Biochemist: The starting design is an 81-residue minibinder against a NUDIX hydrolase. How does it sit?

Target: MAWPTHIVAAGGYVFDKKGNILIVKTHNRGWDCTGGQIEVGENIEEGVLREILEESGVRASVRCLVGIYSNVGQHMHYDEVTHVPTKVMFDFICDYVDGELKTSNETSEVIWVPKNDVLNYITAPASALRFKNVIEFDGRIHYCSYISKPKFKVLSSRFV

Starting binder: QNLYEAYDEAAFAFEFQPGPVTKARLLSVLDRLLREREAQGGPDPDDDEDEKMVYDIIKQIARRHPGDAELQAALNRAAAV

Predicted starting complex, target first:
Amino acid sequence: MAWPTHIVAAGGYVFDKKGNILIVKTHNRGWDCTGGQIEVGENIEEGVLREILEESGVRASVRCLVGIYSNVGQHMHYDEVTHVPTKVMFDFICDYVDGELKTSNETSEVIWVPKNDVLNYITAPASALRFKNVIEFDGRIHYCSYISKPKFKVLSSRFV
Amino acid sequence: QNLYEAYDEAAFAFEFQPGPVTKARLLSVLDRLLREREAQGGPDPDDDEDEKMVYDIIKQIARRHPGDAELQAALNRAAAV
Repeated sequence: MAWPTHIVAAGGYVFDKKGNILIVKTHNRGWDCTGGQIEVGENIEEGVLREILEESGVRASVRCLVGIYSNVGQHMHYDEVTHVPTKVMFDFICDYVDGELKTSNETSEVIWVPKNDVLNYITAPASALRFKNVIEFDGRIHYCSYISKPKFKVLSSRFV
Repeated sequence: QNLYEAYDEAAFAFEFQPGPVTKARLLSVLDRLLREREAQGGPDPDDDEDEKMVYDIIKQIARRHPGDAELQAALNRAAAV
């Protein structure tokens, strides 16, 4: 019998000096922030900075933690609830340090967009919720759980 | 057991005990996952977190086994789907 696993990931919301925010587009997924799974042997900030560089060519520094999210991983299938690994995600506002924008195996486009325009690019509801927190960040950490399937639903939300 | 749980378990088993049996199981489950997504016409635009998870897992595994052509091919296929 295998133990259930949890996926630890981080989102990186990188700002340039003009207040533009970095977004990436994958070949078959929409626009999102940079980020991904934290690998064994690195801490969370190391992981998010590595993913930012791999996906976008940008070297960044972490400014602050802004959100902690869990996607509980419940799927409805033929009137049954099925489970996928719960994702625990840490969102960071980051600052551009250097690097030229470039794509990767995973990403097809990398661009800077004005902060006030970014929600026009974001279609996935969970991504939109997390981007909205970044845009509206006021020093309190968003502490939120949601499910994505069959339809996006916030289970709990608070600021701490 | 659904395919996402099976994939997560197969990835764990391969990392815990790398070998031909655990590799074959991992690649088989990943293939089934990717075929199902291809049959659906690609990822769900309203939910891409599961696809990111599937990709990130094989990326980490393939990085740890850079000389394994089968794992590298699986990574490239996952990136395209």

Structural biologist: Its third helix lies across a largely charged surface, with the first and fourth helices touching nearby target loops. Every structure and outcome here is a computed view of the interface, not a laboratory measurement. Each mutant is compared with the template, the best design so far.

Biochemist: What happens with Asp50Ser/Ile57Thr?

Structural biologist: Asp50 forms a salt bridge with target Lys87 and a hydrogen bond with His75, while Ile57 grazes target Ile7 and Gln37. The pair is predicted to weaken binding. No reliable pose emerges; the lost charge may be responsible, but neither mutation is isolated.

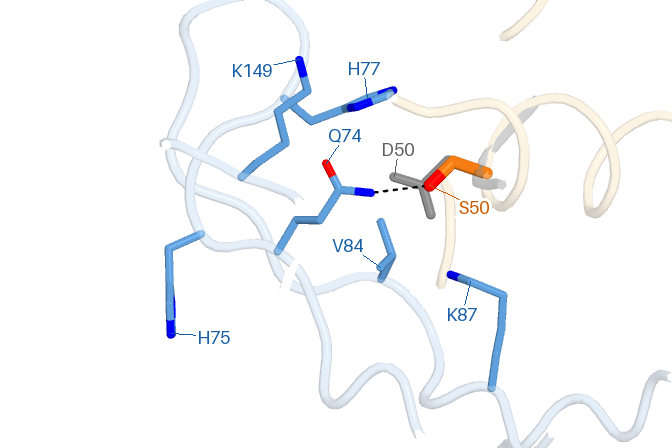
Asp50Ser near target His75 and Lys87, with the old side chain gray, the new one orange and target residues blue. Only one of the repeated predictions is pictured each time, with dashes for its possible hydrogen bonds; the discussion ignores those that don't recur across predictions.

Biochemist: And Glu49Gln/Lys52Glu?

Structural biologist: Glu49 pairs with target Arg130, hydrogen-bonds to Asn71 and Tyr146, and rests against Lys87 and Met89. Binder Lys52, though near target Arg29, bridges to Glu55 and Glu106 and hydrogen-bonds to the Gly35 backbone. The modelled interface deteriorates sharply, leaving the placement uncertain. Neutralizing one charge and reversing the other probably undoes both sets of salt bridges.

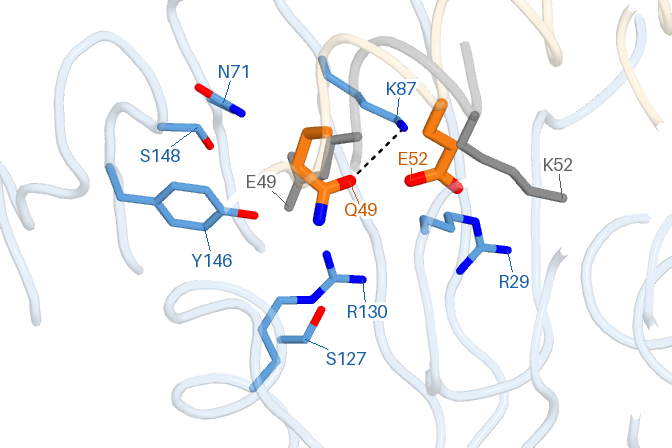
Glu49Gln/Lys52Glu with target Arg29, Asn71, Arg130 and Tyr146.

Biochemist: What about Asn2Gln/Asp56Tyr?

Structural biologist: Asn2 and Asp56 hydrogen-bond to the target backbone at His83 and Gln37, respectively. This mutant is expected to be a much weaker binder. A tyrosine ring may not fit where aspartate did, though there is no dependable structure to check.

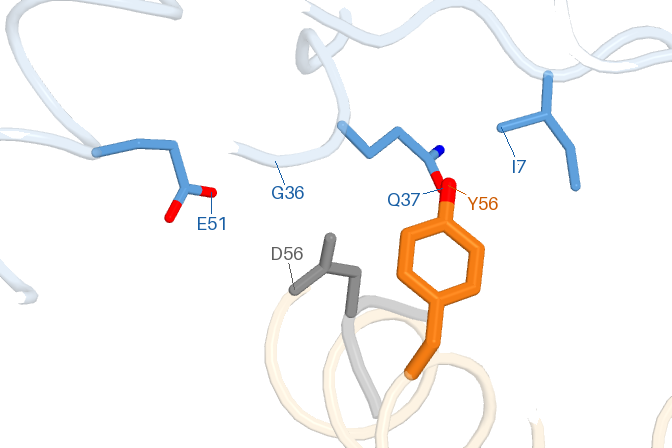
Asp56Tyr beside target Ile7, Gln37 and Glu51.

Biochemist: How does Lys52Gln/Val81Ala fare?

Structural biologist: Lys52 has its salt bridges to target Glu55 and Glu106, and the Val81 backbone hydrogen-bonds to target Asn28. The change is predicted to destabilize the complex greatly, with no clear pose. I suspect the missing positive charge, since alanine could still offer the backbone bond.

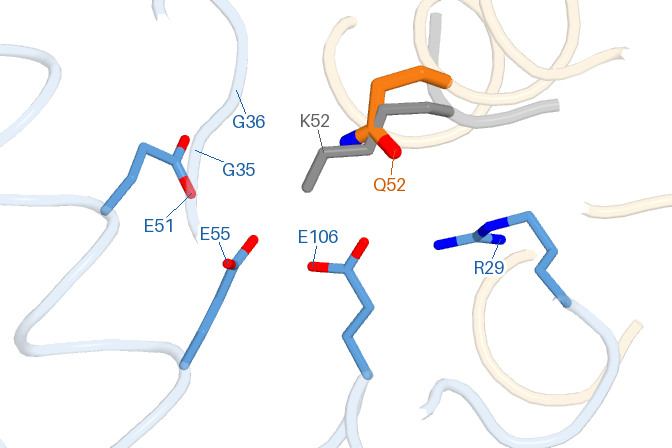
Lys52Gln laid onto the template's pose, near target Glu55 and Glu106.

Biochemist: And Ala79Asn?

Structural biologist: Ala79, in the fourth helix, sits against target Asn105. The mutation is predicted to impair binding. Its new contacts are uncertain, but the spot may suit a small side chain.

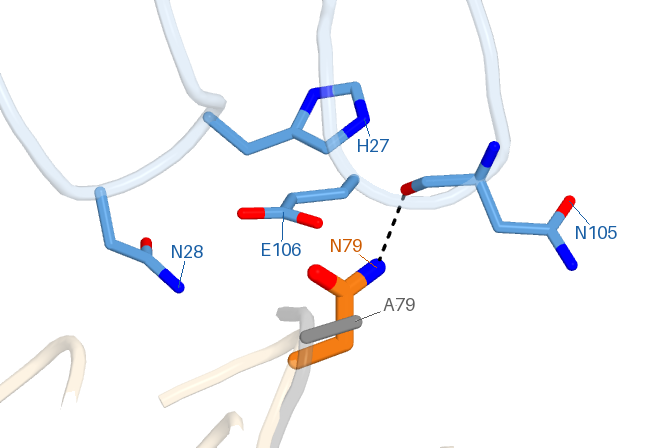
Ala79Asn near target Asn105 and Glu106.

Biochemist: What does Arg63Val do?

Structural biologist: Arg63 pairs with target Glu39 and Glu54, despite nearby Arg50. Valine is predicted to weaken binding severely. The binder has no convincing placement, plausibly because a short, neutral side chain cannot replace those salt bridges.

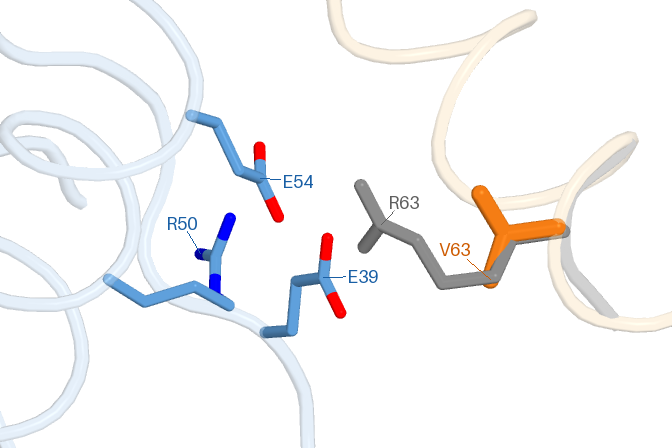
Arg63Val laid onto the template's pose, with target Glu39, Arg50 and Glu54.

Biochemist: What about Met53Asp/Tyr55Thr?

Structural biologist: Met53 nestles against target Ile7 and Pro85, and Tyr55 lies against target Glu106. The modelled interface deteriorates greatly, and no trustworthy pose remains. Both replacements are smaller and likely sacrifice packing, while aspartate also brings charge to a nonpolar patch.

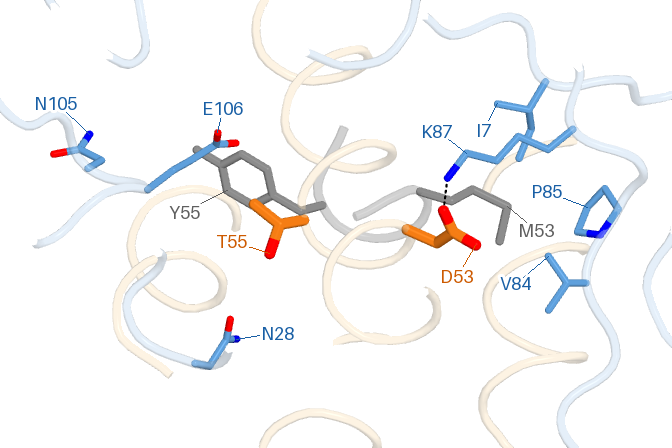
Met53Asp/Tyr55Thr with target Ile7, Pro85 and Glu106.

Biochemist: And Tyr55Glu alone?

Structural biologist: This replaces the ring resting on target Glu106, and the mutant is expected to be a far weaker binder. Its pose is unresolved. Like threonine, glutamate presumably forfeits the ring's packing, and it may also repel Glu106.

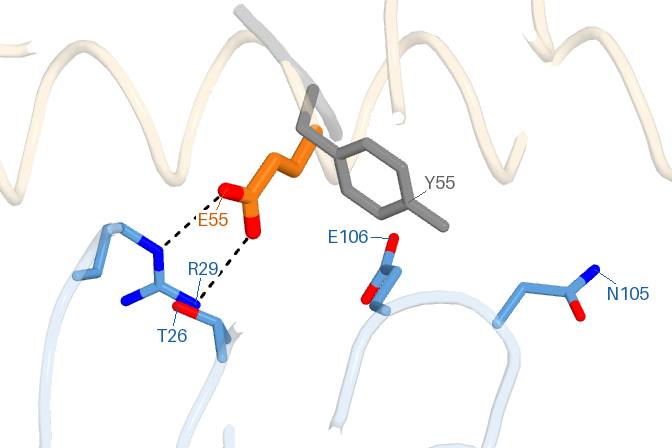
Tyr55Glu near target Arg29, Asn105 and Glu106.

Biochemist: How about Met53Arg?

Structural biologist: Methionine supplies the nonpolar contact with target Ile7 and Pro85. Arginine is predicted to destabilize the complex markedly, without a settled pose. Taken with the aspartate mutant, that suggests this patch tolerates neither charge.

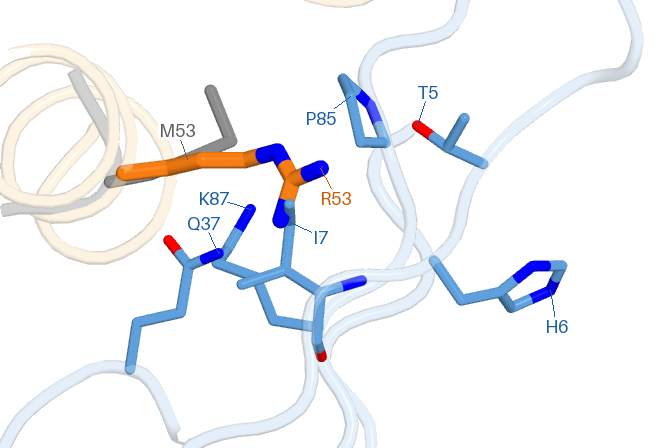
Met53Arg laid onto the template's pose, near target Ile7, Pro85 and Lys87.

Biochemist: What happens with Lys59Glu?

Structural biologist: Lys59 bridges target Glu51 and Glu54, close to Arg50. The reversal is predicted to impair binding severely. No contacts can be assigned reliably, but attraction to those glutamates probably becomes repulsion.

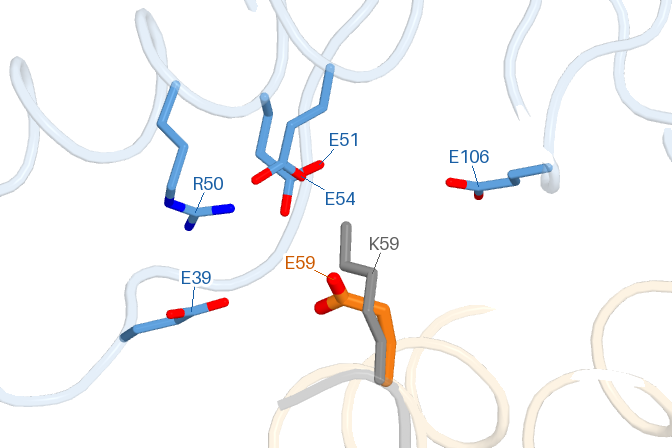
Lys59Glu laid onto the template's pose, with target Arg50, Glu51 and Glu54.

Biochemist: And Gln60Lys?

Structural biologist: Gln60 leans on target Glu39. Predicted binding is essentially unchanged, so the starting design remains the template. Lysine keeps that contact and binder Arg64 gains a salt bridge to Glu39, while binder Asp46 and Lys52 lose packing against target Pro125 and Glu106, respectively. These shifts may cancel.

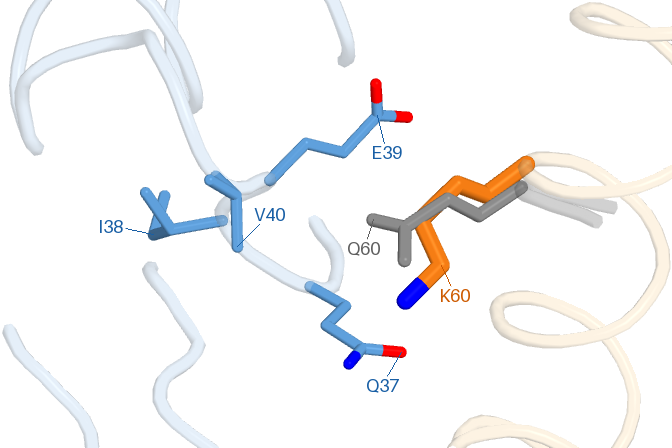
Gln60Lys beside target Gln37 and Glu39.

Biochemist: What about Val81Asn?

Structural biologist: The terminal valine's backbone hydrogen-bonds to target Asn28. This mutant is expected to be a weaker binder. Asn81 only brushes target His27, and a new bond from the binder's Ala80 backbone to His27 apparently does not make up for the lost one.

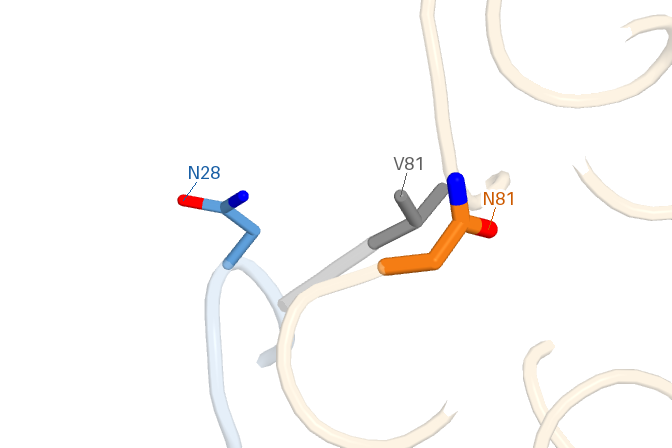
Val81Asn beside target Asn28.

Biochemist: How does Val21Ala/Ala80Phe fare?

Structural biologist: Val21, in the second helix, has no consistent target contact, and the Ala80 backbone bonds to target Asn28. The modelled interface improves, making this the template. Phe80 keeps the bond and packs against target His27, although binder Glu9 loses contact with target Ala2, and binder Asp47 its bridge to target Lys149. The ring's added packing is the likely benefit, but Val21Ala could contribute.

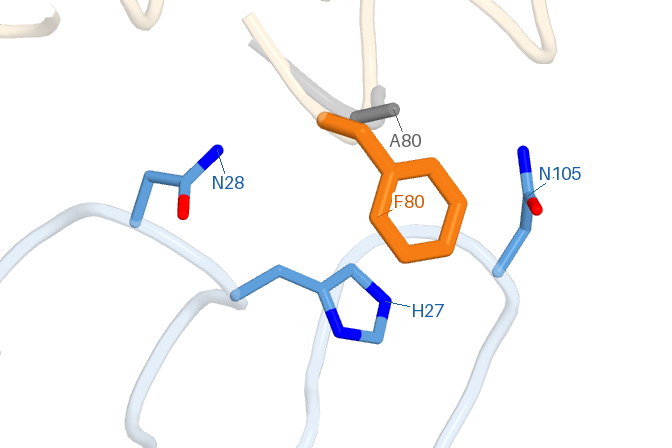
Ala80Phe with target His27, Asn28 and Asn105.

Biochemist: And Glu5Gly?

Structural biologist: Glu5, in the first helix, rests on target His83. Glycine is predicted to strengthen binding and joins the template. Its backbone hydrogen-bonds to that of His83, perhaps because removing the side chain allows a closer approach. The binder's Glu9 contact and Asp47 bridge return, and its Asp48 meets target Ala124, while its Asn2, Tyr4 and Glu49 lose contacts with target His83, Val84 and Lys87, respectively.

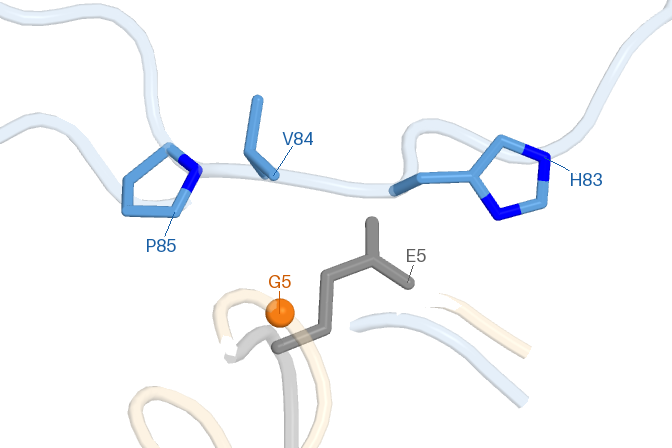
Glu5Gly near target His83, Val84 and Pro85.

Biochemist: What does Ala6Leu/Asp48Ala do?

Structural biologist: Ala6 makes no lasting target contact. Asp48 touches target Ala124 and hydrogen-bonds to Ser127, but lies near the target's negative Asp32. The pair is predicted to stabilize the complex, and both are carried forward. Leu6 and Ala48 merely skim target Thr82 and Ala124. Binder Asp44 gains a bridge to target Lys149, and binder Pro45 and Glu49 gain packing as Asp46 and Asp47 lose some. Relief of repulsion is plausible, though the mutations' effects cannot be separated.

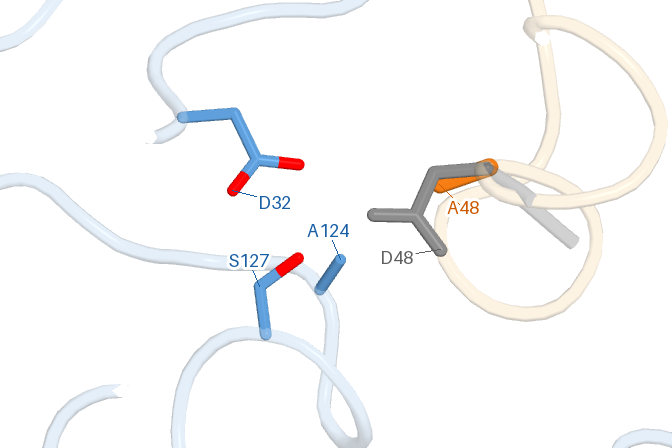
Asp48Ala with target Asp32, Ala124 and Ser127.

Biochemist: What about Ala13Tyr/Lys52Asn?

Structural biologist: Ala13 has no regular partner, while Lys52 still engages target Gly35, Glu55 and Glu106. The mutant is expected to be a much weaker binder and lacks a credible pose. Loss of the lysine's charge is again the suspect, although every Lys52 replacement comes with another mutation.

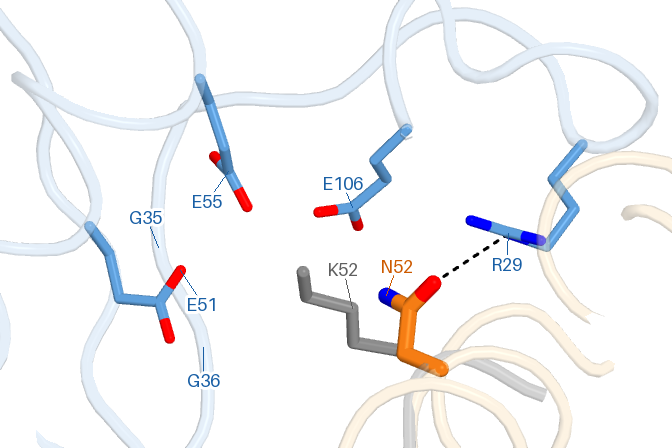
Lys52Asn near target Gly35, Glu55 and Glu106.

Biochemist: And Asp46Ala/Asp56Glu?

Structural biologist: Asp46 lightly touches target Pro125 and the loop from Ser148 to Phe152. Asp56 bonds to target Gln37, near Glu51 and Glu106. The modelled interface deteriorates sharply. Ala46 packs against target Lys149, and Glu56 keeps the Gln37 bond but also approaches target Glu55. Binder Asp44, Glu49 and Asn76 lose contacts with target Lys149, Lys87 and Asn105, respectively. As with tyrosine, a larger residue at 56 may fit poorly, here adding repulsion, but Asp46Ala could share the blame.

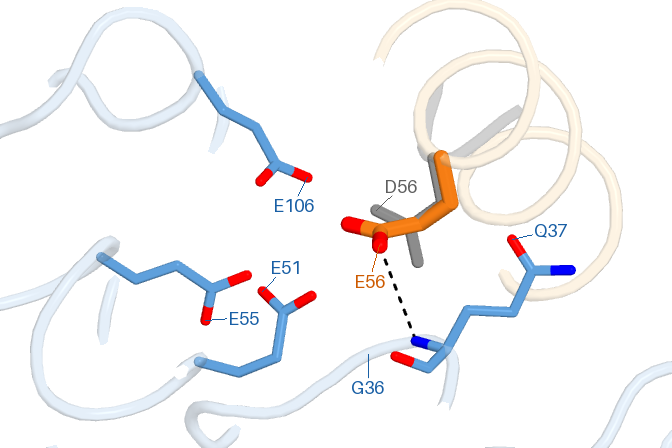
Asp56Glu with target Gln37, Glu51, Glu55 and Glu106.

Biochemist: Which design comes out best overall?

Structural biologist: The one carrying Glu5Gly/Ala6Leu/Val21Ala/Asp48Ala/Ala80Phe. It is expected to be a far stronger binder than the start, and its interface is modelled with confidence.

Its sequence: QNLYGLYDEAAFAFEFQPGPATKARLLSVLDRLLREREAQGGPDPDDAEDEKMVYDIIKQIARRHPGDAELQAALNRAAFV

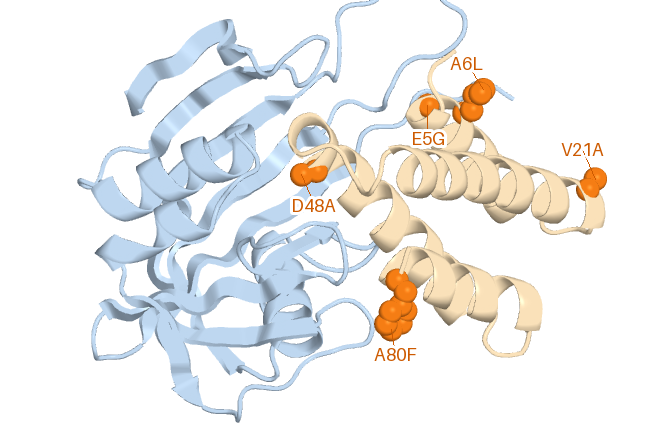
The final complex, with the target pale blue, the binder pale orange and side chains that differ from the start as orange spheres.

Biochemist: So what does this target want from a binder?

Structural biologist: The predictions favor a third helix that complements the target's charges: positive side chains at binder positions 59 and 63, and probably 52, facing the target's glutamates. Paired mutations also suggest keeping acids at 49 and 50 for target Arg130 and Lys87, and a short aspartate at 56. Packing calls for a nonpolar residue at 53 and an aromatic ring at 55.

Around that core, they favor glycine at 5, a small residue at 79 and valine over asparagine at 81, with less direct support for phenylalanine at 80 and a neutral residue at 48. They argue against charge at 53, stripping the core's salt bridges, and bringing acidic side chains closer to the target's own.